# Side-chain changes in a minibinder for the 3-isopropylmalate dehydratase small subunit

The target was the 3-isopropylmalate dehydratase small subunit.

Target sequence: MERLDRLESPALPVAIVNCDTDQILPAQYLQKLRSENFGPFLFRQLRFRDDGSEVEDFVLNRAPYRAARVLVADRNFACGSSREHAVWALYDYGFRVVIAPSFGDIFFANSLKNGLLPIVLPQQVVSAELEALARNPGAMIAVDLPEQTVRLSGGAIHSFEVNAFAKRCLLSGLDELGYTLAHSDEIDAFEARYESGR

Starting binder sequence: NKNEKKIYELSKIIMKLYMEISVLLEQYKKESDNKEEIFRSIKGLSPEFDYQFNQLMDVKVDTQKGKHIKLQARLFRMKLIPDIEEIQ

Predicted starting complex, target first:
């Protein structure tokens, strides 16, 4: 997976309370392997008609939002059944950050594991940002993972929490196994010193 | 198998303790007036981490998953010990 450090991007507003994992990635795609690109299936039923043509007024199909790497959602984003494929669809499409007042618990954990940063901000802050983004297509959000800050489209800066291990993995572009293996020699050296100094 | 289930459950405990102590260590560095309370909390959790770490390392595993879990626990200990030893 790619490293996440600092990101400035147009942001996509998805103003859907309780946007469930079936809306994010329809169940018909659950049999596909991780090696496949899930980006085309993201929000499939909202993005495309049955004949494969785009639904023009869906926000992701509009020019300024197509380049978005930050998604701003309403509360309880990715609720419903556990579906890691929804995370794969978001990541494979190009998203690296999702901002919402709350997330489905399983989606939150799966996002961090797959290189997608979930940011929790207060409901009133997110609601205002959803409105601002809708009024100003192409407005930018800046995320600074080292400092754990996000600058919203109006310039306001908010702090966010992320667990220390997940942060290290995201900054490194490594999954948990890869990150741990990269430290194998350092661990051995520490233990040799620590045990000998006893 | 039985050892794989056991080491997996211990790995969850170790991850939880690592994150709790890491948050407290960060708070200790930032606080001027609450350091004693934060220190007592760390001092209460550090022996529990050591106990659970030793339990995890005693589980006999031959699988790559089990070996990775042990390596991750060893990484967490490496990250915590210097910071814990540095505080008053």
């Amino acid at each position: 997976m790619e490293r996440l450090d600092r990101l400035e991007s147009p942001a996509l507003p998805v103003a859907i309370v309780n946007c469930d994992t079936d809306q994010i990635l329809p169940a018909q795609y659950l049999q596909k392997l991780r090696s496949e690109n899930f980006g085309p299936f993201l929000f499939r039923q909202l993005r495309f008609r049955d004949d494969g043509s785009e639904v023009e007024d869906f926000v992701l199909n509009r020019a300024p939002y197509r380049a978005a790497r930050v998604l701003v959602a309403d509360r309880n984003f990715a609720c419903g059944s556990s579906r890691e494929h929804a995370v794969w669809a978001l990541y494979d499409y190009g998203f690296r950050v999702v901002i919402a007042p709350s997330f489905g618990d399983i989606f939150f954990a799966n996002s961090l594991k797959n290189g997608l940063l979930p940011i929790v901000l207060p409901q009133q802050v997110v609601s205002a940002e959803l409105e601002a983004l809708a009024r100003n297509p192409g407005a930018m959000i800046a995320v600074d993972l080292p400092e754990q800050t996000v600058r919203l489209s109006g310039g306001a800066i908010h702090s966010f929490e992320v667990n220390a291990f997940a942060k290290r993995c995201l900054l490194s572009g490594l999954d948990e196994l890869g990150y741990t293996l990269a430290h194998s020699d350092e661990i051995d050296a520490f233990e040799a010193r620590y045990e000998s100094g006893r | 198998n039985k050892n794989e289930k056991k080491i997996y459950e211990l790995s969850k405990i170790i991850m939880k303790l690592y994150m709790e102590i890491s948050v407290l260590l960060e708070q200790y560095k930032k606080e001027s007036d609450n350091k004693e309370e934060i220190f007592r909390s760390i001092k209460g959790l550090s022996p529990e981490f050591d106990y659970q770490f030793n339990q995890l390392m005693d589980v006999k595993v031959d699988t790559q998953k089990g070996k990775h879990i042990k390596l991750q626990a060893r990484l967490f200990r490496m990250k915590l010990i210097p910071d814990i030893e540095e505080i008053q």

Every structure and binding outcome here came from computation, and none was measured.

## 1. M19D

M19, on the binder's first helix, rested against target N163. Changing it to aspartate was predicted to stabilize the complex greatly, and the change was kept.

D19 stayed against N163 and hydrogen-bonded to the backbone of target A164. Binder L75 also gained contact with target F165, and binder E85 formed a salt bridge with target R198. A short hydrogen-bond acceptor probably suited this polar spot better than methionine.

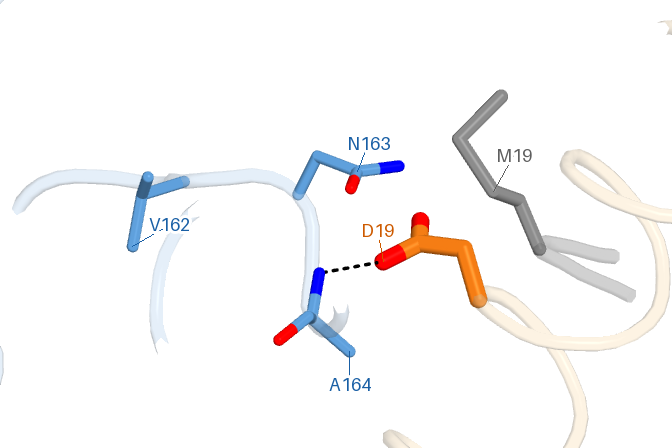
M19D beside target V162, N163 and A164, with the old side chain gray, the new one orange and target residues blue. Only one of the repeated predictions is pictured each time, with dashes for its possible hydrogen bonds; a bond that most other predictions lack is treated as absent in the text.

## 2. D19T

Threonine replaced the new aspartate, which had touched target N163 and A164. This mutant was less likely to bind, by the model, than the best design so far, so D19 stayed.

T19 hydrogen-bonded to N163, but the A164 bond and the contacts just gained by binder L75 and E85 disappeared. Polarity alone seemed insufficient; aspartate's shape or charge may have mattered.

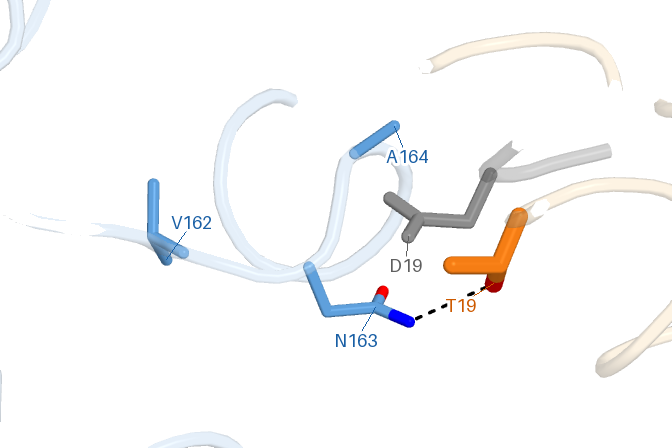
D19T with target V162, N163 and A164.

## 3. M15Q

Binder M15, which lay against target F165 from the first helix, became glutamine. The change was expected to reduce affinity and was dropped.

Q15 only grazed target N163 and F165, while binder H68 lost contact with target T180 and binder E85 lost its salt bridge. The cost could have arisen at these more distant sites as well as at position 15.

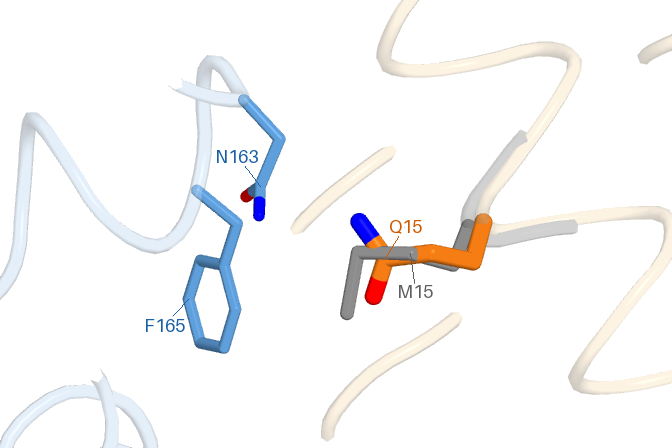
M15Q near target N163 and F165.

## 4. M15R and K79L

Arginine replaced binder M15, beside target F165, and leucine replaced third-helix K79, which pressed against the similarly charged target R168. Together they were predicted to stabilize the complex, and both were carried forward.

R15 kept the F165 contact, hydrogen-bonded to target N163 and formed a salt bridge with target E176. L79 lay against R168. Binder D19 traded packing for a hydrogen bond to N163, while binder H68 and Q72 lost some packing. Relief of charge repulsion and the new polar bonds were both plausible causes, which this mutant could not separate.

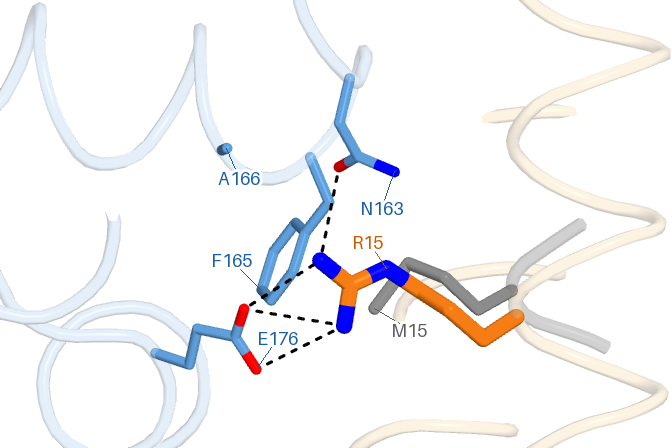
M15R with target N163, F165, A166 and E176.

## 5. Y18F

Binder Y18, on the first helix, touched target A164 and F165 and hydrogen-bonded to target R168. With phenylalanine there, expected affinity was about the same, and tyrosine was retained.

F18 preserved the ring contacts without the hydrogen bond, suggesting that the hydroxyl added little. Contacts gained by binder D19 may also have compensated.

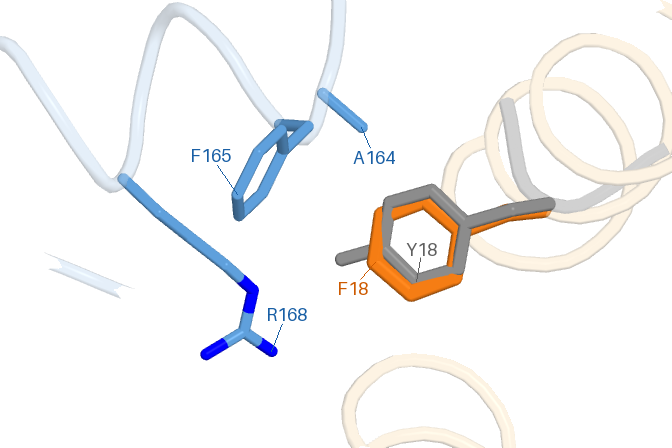
Y18F beside target A164, F165 and R168.

## 6. R15T and L71F

Threonine replaced binder R15, which engaged target N163, F165 and E176, and phenylalanine replaced third-helix L71, which nestled against target T180, L181 and I187. By the model, the pair made binding less likely, and neither change was kept.

T15 had no lasting target contact. F71 touched target S184 in place of L181, and nearby binder R74 lost its contacts with target I187 and D188. The larger ring may have disturbed this patch, though its effect was not isolated.

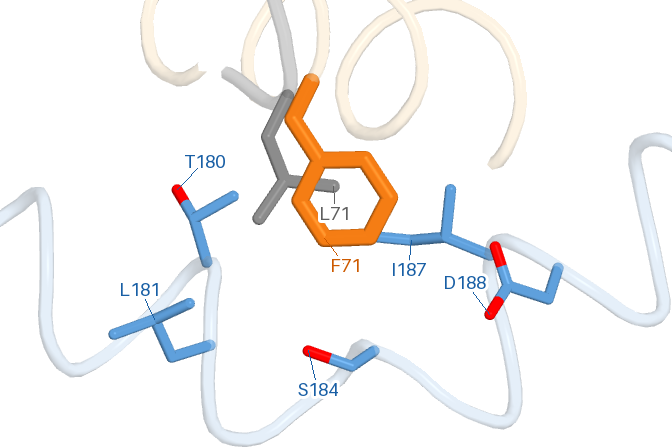
L71F among target T180, L181, S184, I187 and D188.

## 7. Q72R and D83K

On the binder's third helix, Q72 merely brushed target F165, E176 and T180, and D83 had no consistent target partner. Changing them to arginine and lysine left the predicted stability of the complex essentially unchanged, so both changes were set aside.

R72 leaned on F165 and formed a salt bridge with E176, but K83 brought positive charge near target R168, and binder R15 slipped off F165. Gains and losses may have cancelled.

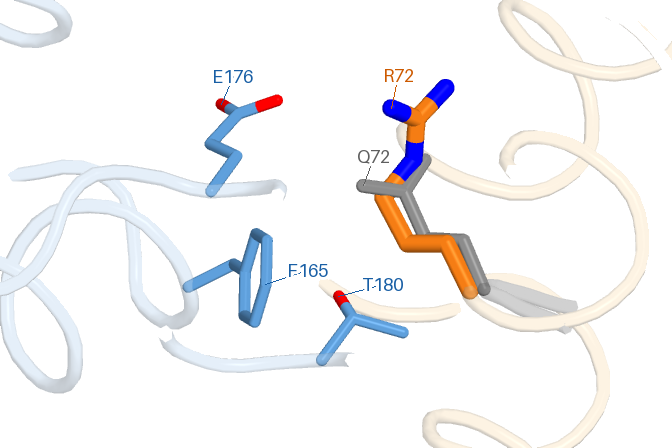
Q72R with target F165, E176 and T180.

## 8. L79R

Binder L79, resting on target R168, became arginine. This was predicted to destabilize the complex severely, and leucine stayed.

R79 hydrogen-bonded to target Y179 and H183 but placed its positive charge beside R168. Repulsion probably outweighed the added bonds.

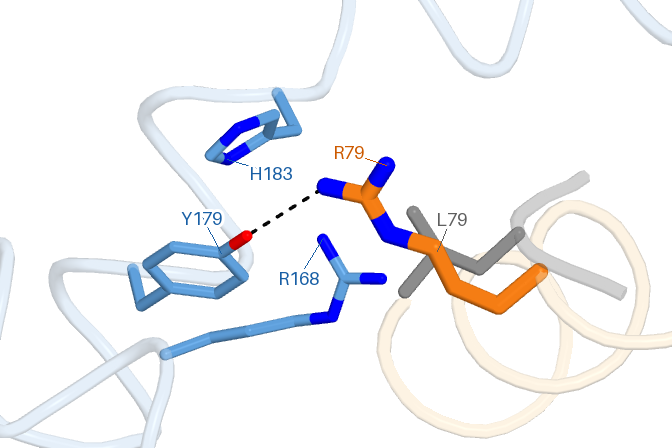
L79R beside target R168, Y179 and H183.

## 9. R15I

Isoleucine took the place of binder R15, the partner of target N163, F165 and E176. The mutant was about as likely to bind, by the model, as the best design so far, which kept R15.

I15 made no persistent target contact, while binder D19 picked up a bond to the backbone of target A164. Arginine's contacts therefore looked dispensable. This hinted, without proof, that K79L and L71F had mattered more than their partner changes in mutants 4 and 6.

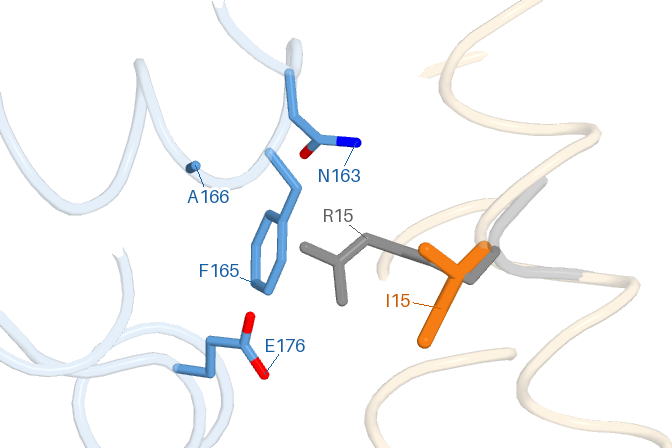
R15I with target N163, F165, A166 and E176.

## 10. H68L

H68, on the binder's third helix, touched target L177. Substituting leucine had little effect on expected affinity, and histidine remained.

L68 also touched L177, so either side chain apparently could cover that nonpolar residue. Binder Y18 lost its contacts with target A164 and R168 at no evident net cost.

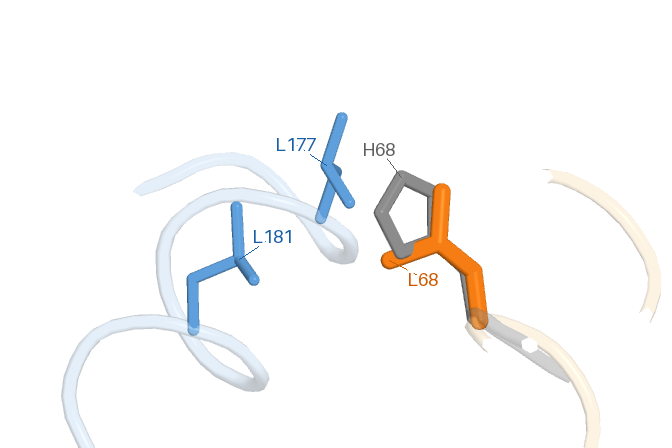
H68L near target L177 and L181.

## 11. E85M

Binder E85, near the end of the third helix, only skimmed target Y194. Methionine there was expected to enhance affinity, and this mutant became the best design so far.

M85 had no lasting target contact, and binder Y18 lost its contact with target A164, so the contacts did not explain the gain. Removing a negative charge near an acidic stretch of the target was one possible reason.

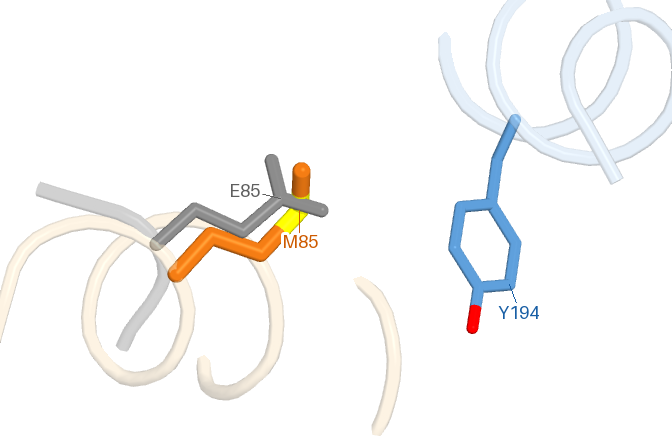
E85M with target Y194.

## 12. Y18R and L75Y

Arginine replaced binder Y18, which lay on target F165, and tyrosine replaced third-helix L75, which sat among target F165, Y179, T180, H183 and I187. The model made this mutant far less likely to bind, and it was discarded.

R18 scarcely reached F165, while Y75 kept all of leucine's neighbors. Lost aromatic packing, added positive charge near target R168 or crowding at binder position 75 could each have contributed.

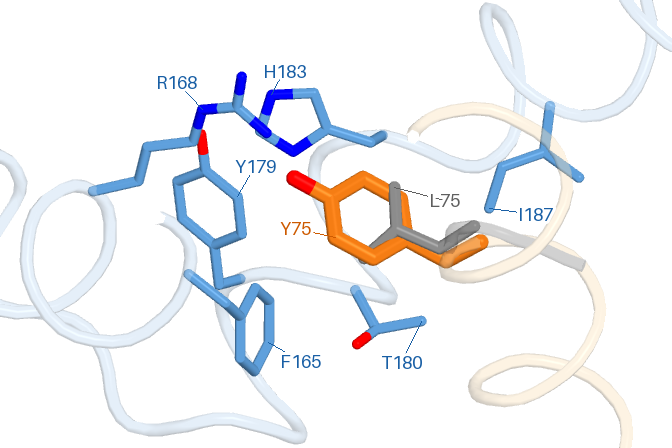
L75Y among target F165, R168, Y179, T180, H183 and I187.

## 13. E48D and H68L

Binder E48, a second-helix residue with no regular target contact, became aspartate, while H68, against target L177, became leucine. The complex was predicted to be about as stable as before, and neither change was adopted.

D48 remained unengaged, and L68 reached target L181 as well as L177. That extra nonpolar contact seemed to bring little.

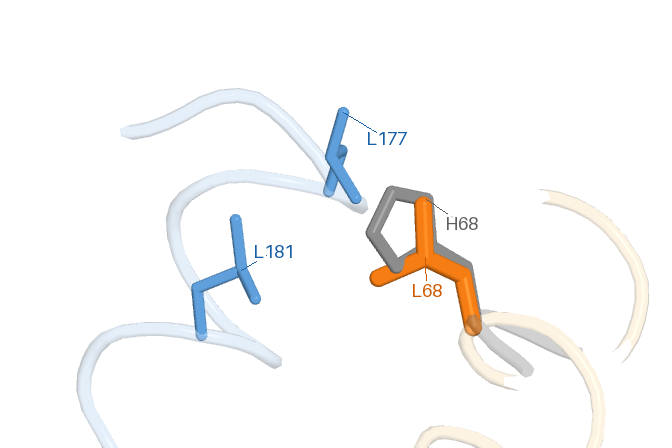
H68L beside target L177 and L181.

## 14. S46F

S46, also on the binder's second helix and without a steady target partner, became phenylalanine. Expected affinity hardly moved, and serine was retained.

F46 found no partner either, probably because it lay too far from the interface.

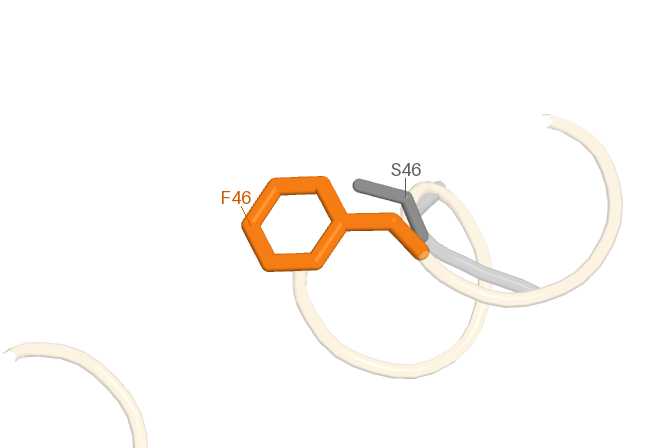
S46F, with no target residue close enough to be drawn.

## 15. H68M and R74H

Methionine replaced binder H68, beside target L177. Histidine replaced third-helix R74, which lay along target I187 and E191 and formed salt bridges with target D188 and E191. The combination was expected to reduce affinity and was not kept.

M68 spread across target L177, T180 and L181, while binder L71 lost contact with L181. H74 kept arginine's packing and hydrogen-bonded to E191, but the salt bridges vanished. Since position 68 had tolerated leucine, the lost charge pairing seemed the likelier cause, although neither change was tested alone.

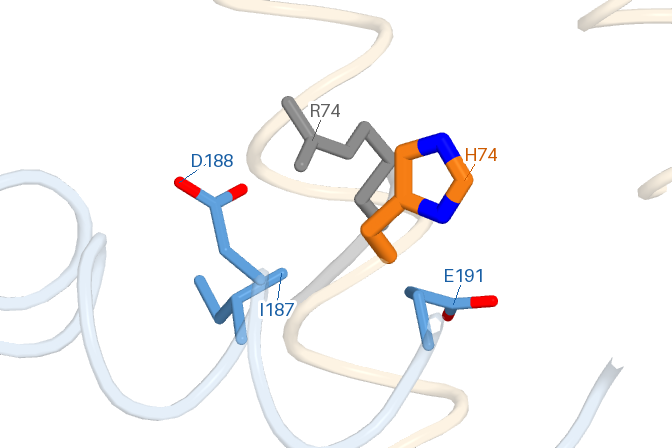
R74H with target I187, D188 and E191.

## What this target wanted from a binder

The best design overall was mutant 11, carrying M15R, M19D, K79L and E85M. By the model, it was far more likely to bind than the starting design.

Final binder sequence: NKNEKKIYELSKIIRKLYDEISVLLEQYKKESDNKEEIFRSIKGLSPEFDYQFNQLMDVKVDTQKGKHIKLQARLFRMLLIPDIMEIQ

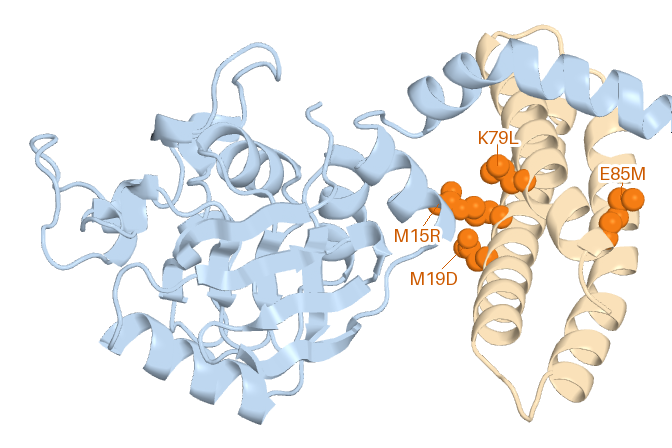
The final complex, with the target pale blue, the binder pale orange and side chains that differ from the start as orange spheres.

The predictions favored a largely nonpolar face on the binder's third helix. Its L71 and L75 covered the patch around target T180 and I187, while its M78, I81 and P82 gathered on target F190. Binder Y18, L75 and F76 met target F165. Alongside, binder R74 and R77 supplied positive charge to target D188, E191 and E195. Binder positions 76–78, 81 and 82 were never varied, so their roles rested on modelled contacts alone.

The clearest predicted preferences in the binder were aspartate at 19, beside target N163, and uncharged leucine at 79, beside target R168. Methionine was favored over glutamate at 85 for uncertain reasons. Position 18 accepted tyrosine or phenylalanine, 68 histidine or leucine, and 15 arginine or isoleucine.

The predictions argued most directly against arginine at binder position 79, and also against threonine at 19 and glutamine at 15. Paired changes suggested, less firmly, avoiding aromatic bulk at 71 or 75, loss of the ring at 18 and loss of the positive charge at 74.